Interviewer: What is the target, and where is the site?

Designer: It is 5-carboxymethyl-2-hydroxymuconate Delta-isomerase from Pseudoalteromonas. Our nanobody faces two helical stretches and an adjoining loop. Every structure and binding effect here is computed, not measured.

Interviewer: The target sequence is: MPHFILEHSANLPIETEALVSQVQQFACACGLFDPTSVKTRAVAFEHFQLGDGKQGFIHLQIHMMAGRTLEQKQMLTEGALKLLLAKVGEHFALSVHCYDLLSDIYRKN

The starting nanobody, numbered sequentially like the target, is: QVQLVETGGGLVQAGGSLRLSCATSGFDFVILFMGWYRQAPGKERELVASINLVGNIEYADSVKGRFTISRDNAKNTISLEMNSLKPDDTAVYYCNIEVFLDGIEENWGQGTQVTVSS

Every swap is in the binder. What about Leu32→Phe in CDR1, where leucine rests on the target's Phe26 and Ala29?

Designer: It ranks worse, with no reliable pose. A rigid ring may fit poorly there.

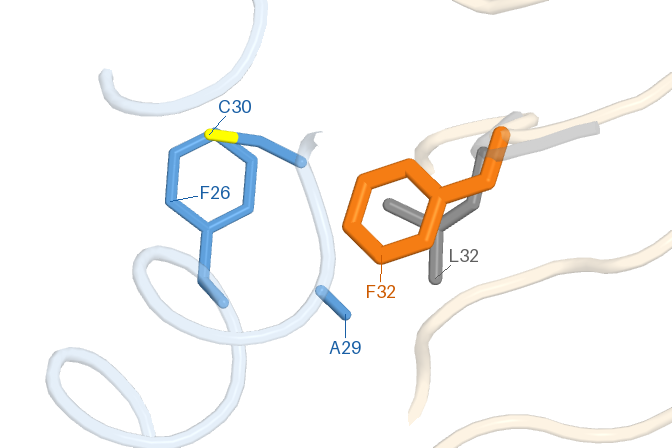
Leu32→Phe near target Phe26, Ala29 and Cys30, with the old side chain gray, the new orange and the target blue. Only one of the repeated predictions is pictured each time, with dashes for its possible hydrogen bonds; the discussion ignores those that don't recur across predictions.

Interviewer: And Leu32→Met, at the same spot?

Designer: That ranks better and becomes the current lead. Methionine keeps both contacts and adds target Cys30, while binder Val54 reaches target Gln72. A flexible, unbranched chain probably follows this surface more closely.

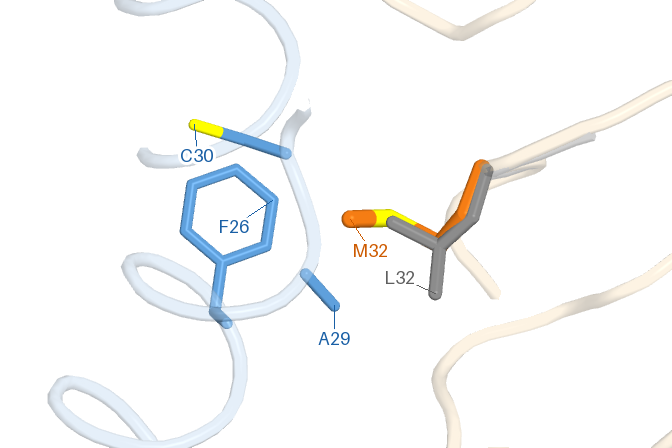
Leu32→Met beside target Phe26, Ala29 and Cys30.

Interviewer: In CDR3, Leu101 makes a backbone hydrogen bond to target Lys87, and Gly103 grazes target Gln22 and Gln25. What does Leu101→Phe + Gly103→Val do?

Designer: It brings a large predicted loss. Without a dependable pose, the contacts cannot say why.

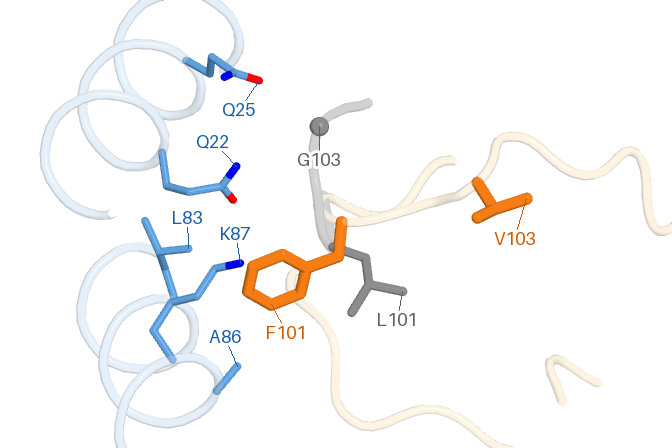
Leu101→Phe + Gly103→Val near target Gln22, Gln25, Ala86 and Lys87.

Interviewer: Next is Phe100→Thr + Asp102→Thr. Phe100 lies against target Gln22, Gln25, Phe26 and Leu83, and Asp102 hydrogen-bonds to Gln22.

Designer: The candidate ranks far lower and has no settled placement. Threonine may be too small and polar to replace the ring, though either swap could be responsible.

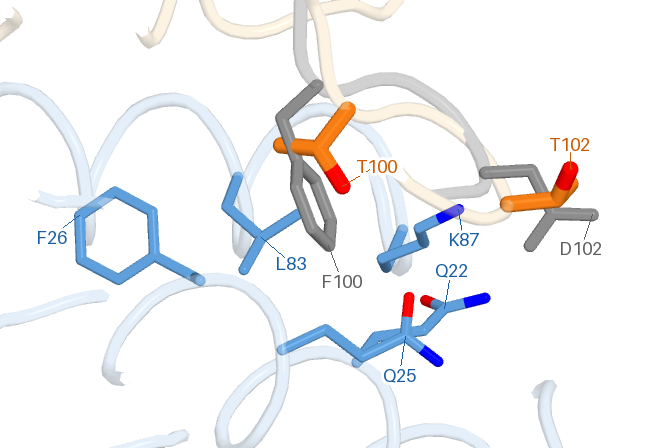
Phe100→Thr + Asp102→Thr near target Gln22, Phe26, Leu83 and Lys87.

Interviewer: What about Phe29→Lys + Leu101→Phe + Gly103→Val? That is the earlier pair plus a change at Phe29, whose backbone bonds to target Lys82.

Designer: This ranks higher, and all three enter the current lead. The backbone bonds persist, and Phe101 packs against target Ala86 and Lys87. Val103 has no lasting contact, and binder Ile104 leaves target Ala29. Since the pair alone ranks far lower, replacing Phe29 makes the difference, although its contacts do not explain how.

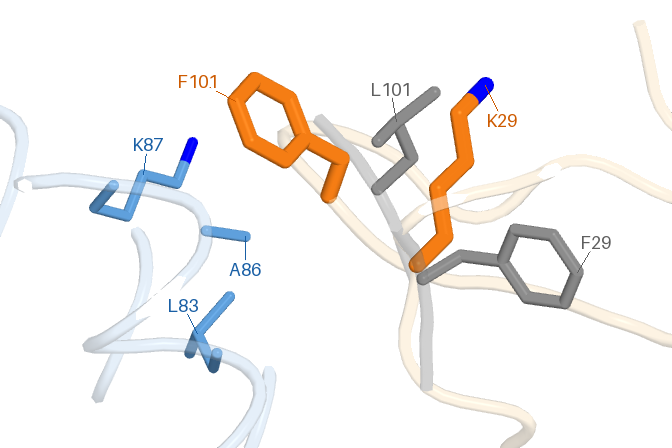
Leu101→Phe and Phe29→Lys, with target Leu83, Ala86 and Lys87.

Interviewer: Leu53, in CDR2, sits on target Phe26 and Cys30, while Ile104 only brushes target Ala29. How does Leu53→Ile + Ile104→Val fare?

Designer: It is much less likely to bind, by the model, and no trustworthy pose emerges. Branching next to the backbone may crowd position 53, but the swaps are not separated.

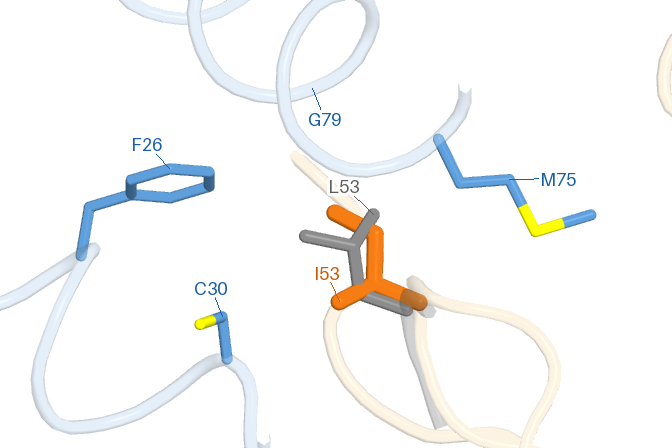
Leu53→Ile near target Phe26, Cys30, Met75 and Gly79.

Interviewer: Consider Phe33→Arg + Phe100→Leu. Phe33 has no regular target contact, and Phe100 still covers target Gln22, Gln25, Phe26 and Leu83.

Designer: It is a predicted gain, and both carry forward. Leu100 keeps all those partners except Gln22, and Arg33 stays clear of the target. Binder Asp102 and Ile104 gain backbone hydrogen bonds to Gln25, while binder Val30 loses target Gly79. A smaller hydrophobe may let CDR3 settle closer, but Arg33 could contribute indirectly.

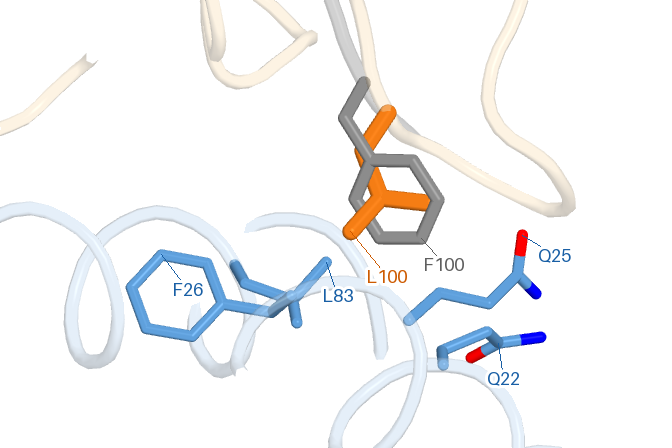
Phe100→Leu among target Gln22, Gln25, Phe26 and Leu83.

Interviewer: And reverting with Lys29→Phe + Phe101→Leu? Lys29 now just skims target Lys82, while Phe101 packs on target Ala86 and Lys87.

Designer: That ranks far worse. Leu101 keeps the backbone bond to Lys87 but loses the packing, and Phe29 hardly meets Lys82. Either the lost packing or the returning ring could be costly.

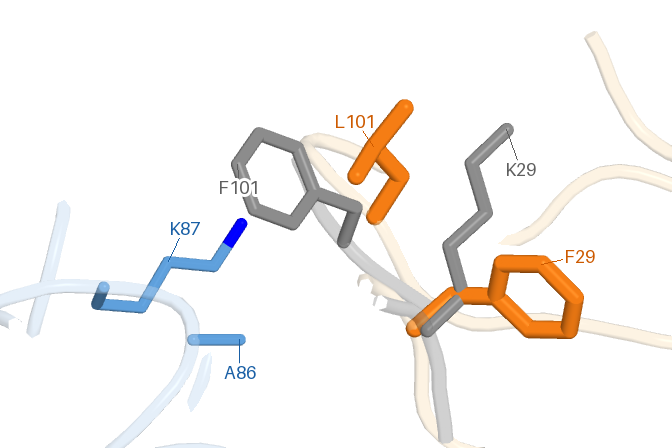
Phe101→Leu and Lys29→Phe, with target Ala86 and Lys87.

Interviewer: Suppose it is Leu100→Ile + Phe101→Leu, with Leu100 starting on target Gln25, Phe26 and Leu83, and Phe101 as before?

Designer: The ranking is about level, so the current lead stays. Ile100 touches only Gln22 and Gln25, Leu101 packs on Ala86 and Lys87, and binder Val30 regains target Gly79. Leucine can evidently serve at 101, which casts suspicion on Phe29 in the previous candidate.

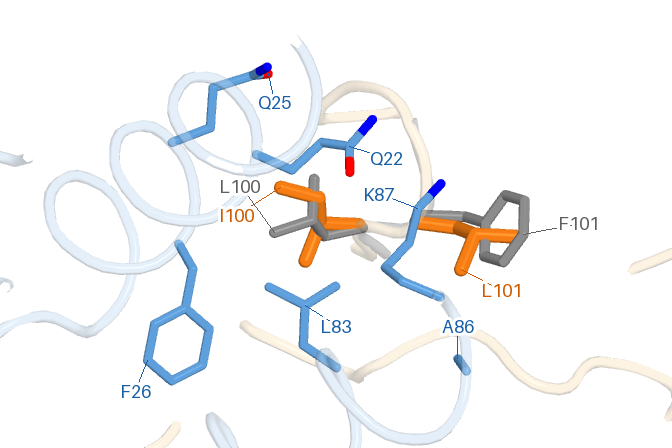
Leu100→Ile + Phe101→Leu near target Gln25, Phe26, Ala86 and Lys87.

Interviewer: Then Leu53→Ser + Phe101→Leu, changing the residues on target Phe26 and Cys30 and on Ala86 and Lys87?

Designer: The predicted loss is large, and the pose is uncertain. Serine is the likelier cause, since it offers a nonpolar patch little to pack against.

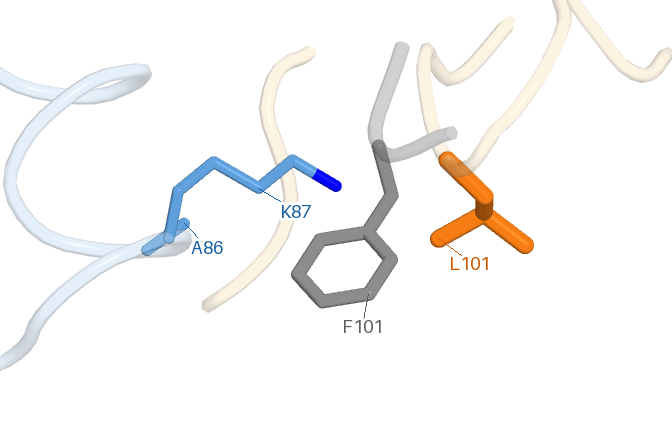
Phe101→Leu beside target Ala86 and Lys87.

Interviewer: Met32 contacts target Phe26, Ala29 and Cys30. What happens with Met32→Phe?

Designer: It ranks lower. The ring keeps those partners, but binder Leu100 trades Phe26 and Leu83 for Gln22, and Phe101 loses Ala86. New backbone bonds, from binder Phe27 to target Lys82 and Phe101 to Gln22, do not compensate. The ring seems to displace CDR3.

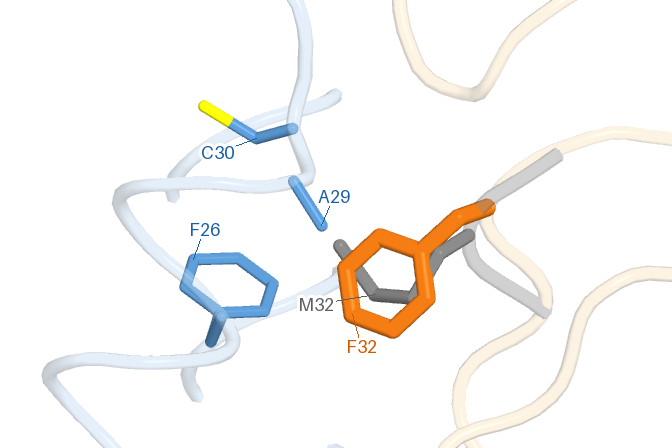
Met32→Phe against target Phe26, Ala29 and Cys30.

Interviewer: How about Leu100→Ser + Asp102→Glu? Leu100 covers target Gln25, Phe26 and Leu83, while Asp102 has a backbone bond to Gln25 and a salt bridge with target Lys87.

Designer: It is computed to be strongly unfavorable, with no credible pose. Glutamate keeps the charge, so I suspect the lost hydrophobe, though the longer acid could also matter.

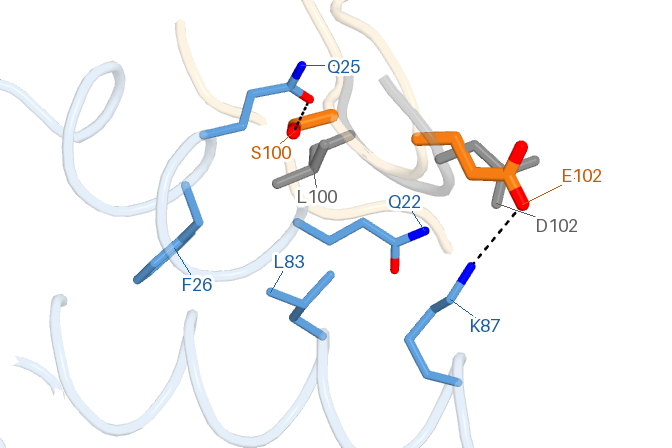
Leu100→Ser + Asp102→Glu near target Gln25, Phe26, Leu83 and Lys87.

Interviewer: Take Val30→Phe + Met32→Ile + Val103→Gly. Val30 rests on target Lys82 and Leu83, Met32 on Phe26, Ala29 and Cys30, and Val103 grazes Gln25.

Designer: Together they rank far lower, and the model cannot place the binder reliably. Added bulk at 30 or branching at 32 might disrupt packing, but no swap is isolated.

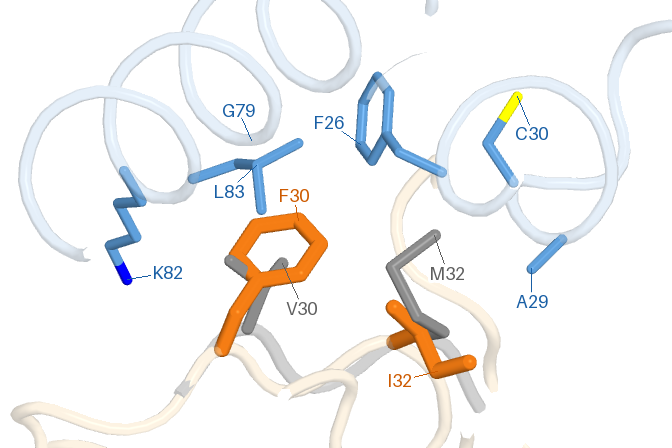
Val30→Phe and Met32→Ile near target Phe26, Ala29, Lys82 and Leu83.

Interviewer: What does Leu53→Ser do alone, replacing the leucine on target Phe26 and Cys30?

Designer: It ranks far worse, again without a firm pose. Serine by itself is enough, which suggests this position needs a sizeable hydrophobic surface.

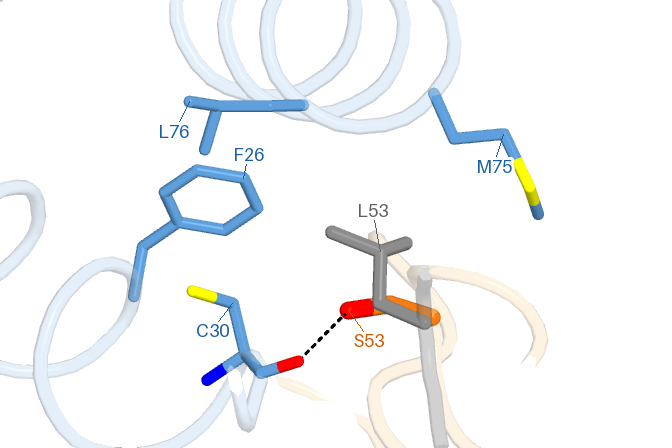
Leu53→Ser near target Phe26, Cys30, Met75 and Leu76.

Interviewer: And Lys29→Gly + Leu53→Tyr, starting from that same leucine and a lysine skimming target Lys82?

Designer: The pair is more likely to bind, by the model, and becomes the current lead. Tyr53 keeps Phe26 and Cys30, and packs on target Met75 and Gly79 while hydrogen-bonding to their backbone. Binder Val54 gains packing and a backbone-to-backbone bond with Cys30. Gly29 only brushes Lys82 and Ala86. Tyrosine's reach or glycine's flexibility could explain the gain.

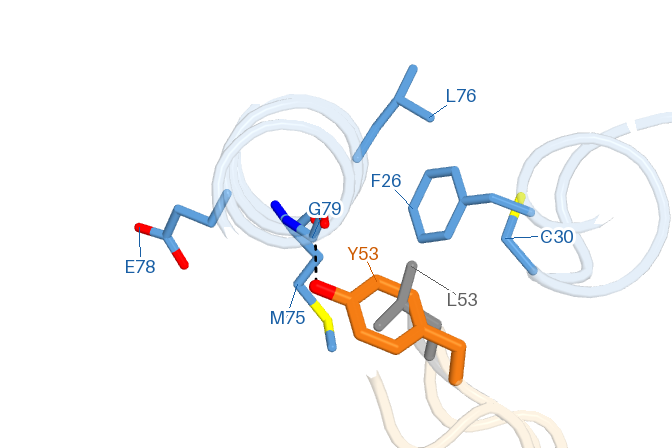
Leu53→Tyr among target Phe26, Cys30, Met75 and Gly79.

Interviewer: What about Met32→Phe + Tyr53→Leu? Both old residues touch target Phe26 and Cys30, with Met32 also on Ala29 and Tyr53 on Met75 and Gly79.

Designer: A large predicted loss follows. Phe32 keeps methionine's partners, but Leu53 reaches only Phe26 and Cys30, and binder Val54 loses its hold on target Cys30 and Gly31. The ring may be nudging CDR2 away.

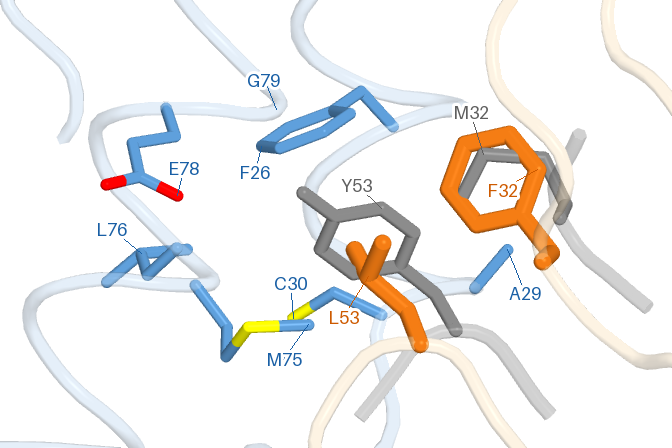
Tyr53→Leu and Met32→Phe near target Phe26, Ala29, Cys30 and Met75.

Interviewer: Now Gly29→Phe + Tyr53→Leu + Glu106→Asn. Besides that tyrosine, it changes a glycine grazing target Lys82 and Ala86 and a glutamate with no persistent contact.

Designer: This ranks far lower and lacks a convincing pose. Phe29 is again a suspect, though the other swaps cannot be excluded.

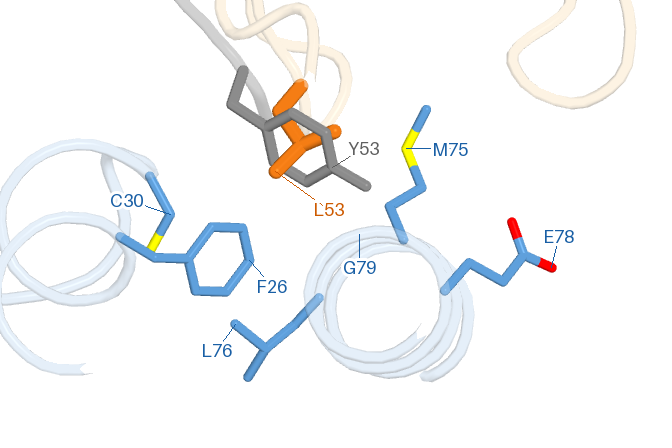
Tyr53→Leu near target Phe26, Cys30, Met75 and Gly79.

Interviewer: And Tyr53→Leu alone, replacing the residue that spans target Phe26, Cys30, Met75 and Gly79?

Designer: It ranks about the same, so Tyr53 stays. Leucine keeps only Phe26 and Cys30, while binder Val30 picks up Phe26 and Gly79. Tyrosine's hydrogen bonds therefore look dispensable, and Gly29 probably supplies much of that pair's gain. The two preceding losses also point to the swaps accompanying Leu53.

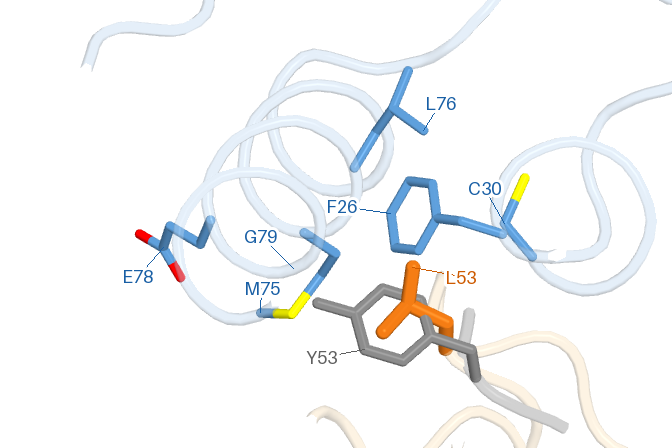
Tyr53→Leu alone, beside target Phe26, Cys30, Met75 and Gly79.

Interviewer: How does Val30→Thr + Met32→Tyr + Val54→Phe do? Val30 meets target Lys82 and Leu83, and Met32 meets Phe26, Ala29 and Cys30. Val54 lies along the target's Cys30, Gly31 and Leu32, bonding to Cys30's backbone.

Designer: It is computed to be highly unfavorable, with no reliable pose. Tyr32 fits the pattern of rings faring poorly there, but the other swaps may contribute.

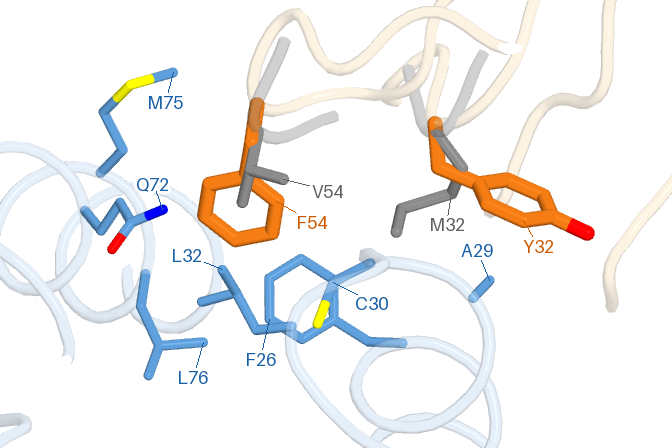
Val54→Phe and Met32→Tyr near the target's Phe26, Ala29, Cys30 and Leu32.

Interviewer: Which design is best overall?

Designer: The one carrying Phe29→Gly + Leu32→Met + Phe33→Arg + Leu53→Tyr + Phe100→Leu + Leu101→Phe + Gly103→Val. It ranks far better than the start, with a confidently predicted interface.

Its sequence is: QVQLVETGGGLVQAGGSLRLSCATSGFDGVIMRMGWYRQAPGKERELVASINYVGNIEYADSVKGRFTISRDNAKNTISLEMNSLKPDDTAVYYCNIEVLFDVIEENWGQGTQVTVSS

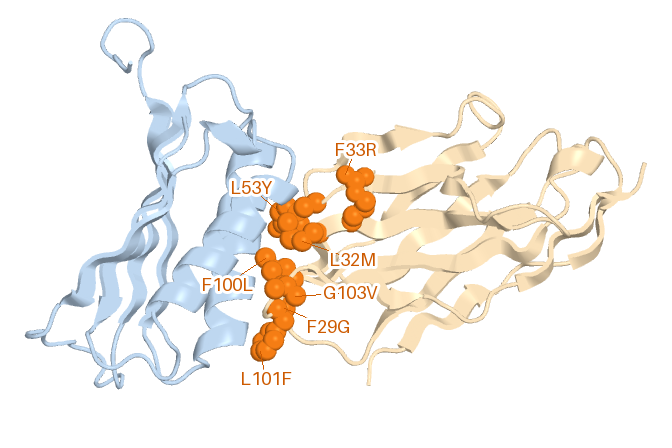
The final complex, with the target pale blue, the binder pale orange and changed side chains as orange spheres.

Interviewer: So what does this target want from a binder?

Designer: The predictions favor hydrophobic packing around target Phe26 from three binder positions: flexible methionine at 32, tyrosine or leucine at 53, and a medium hydrophobe such as leucine at 100. Binder Val30 covers target Lys82 and Leu83, and phenylalanine or leucine at 101 covers Ala86 and Lys87. Position 29 does best as glycine, despite barely meeting the target.

Polar contacts line the edges. Binder Val54 and Asn56 bond to the backbone of target Cys30 and Gly31, Asp102 and Ile104 make backbone bonds to target Gln25, and Asp102 pairs with Lys87, though none is tested alone.

The predictions argue against rings at binder position 32 and serine at 53. Less certainly, because those swaps come in combinations, they disfavor phenylalanine at 29 and small polar residues at 100.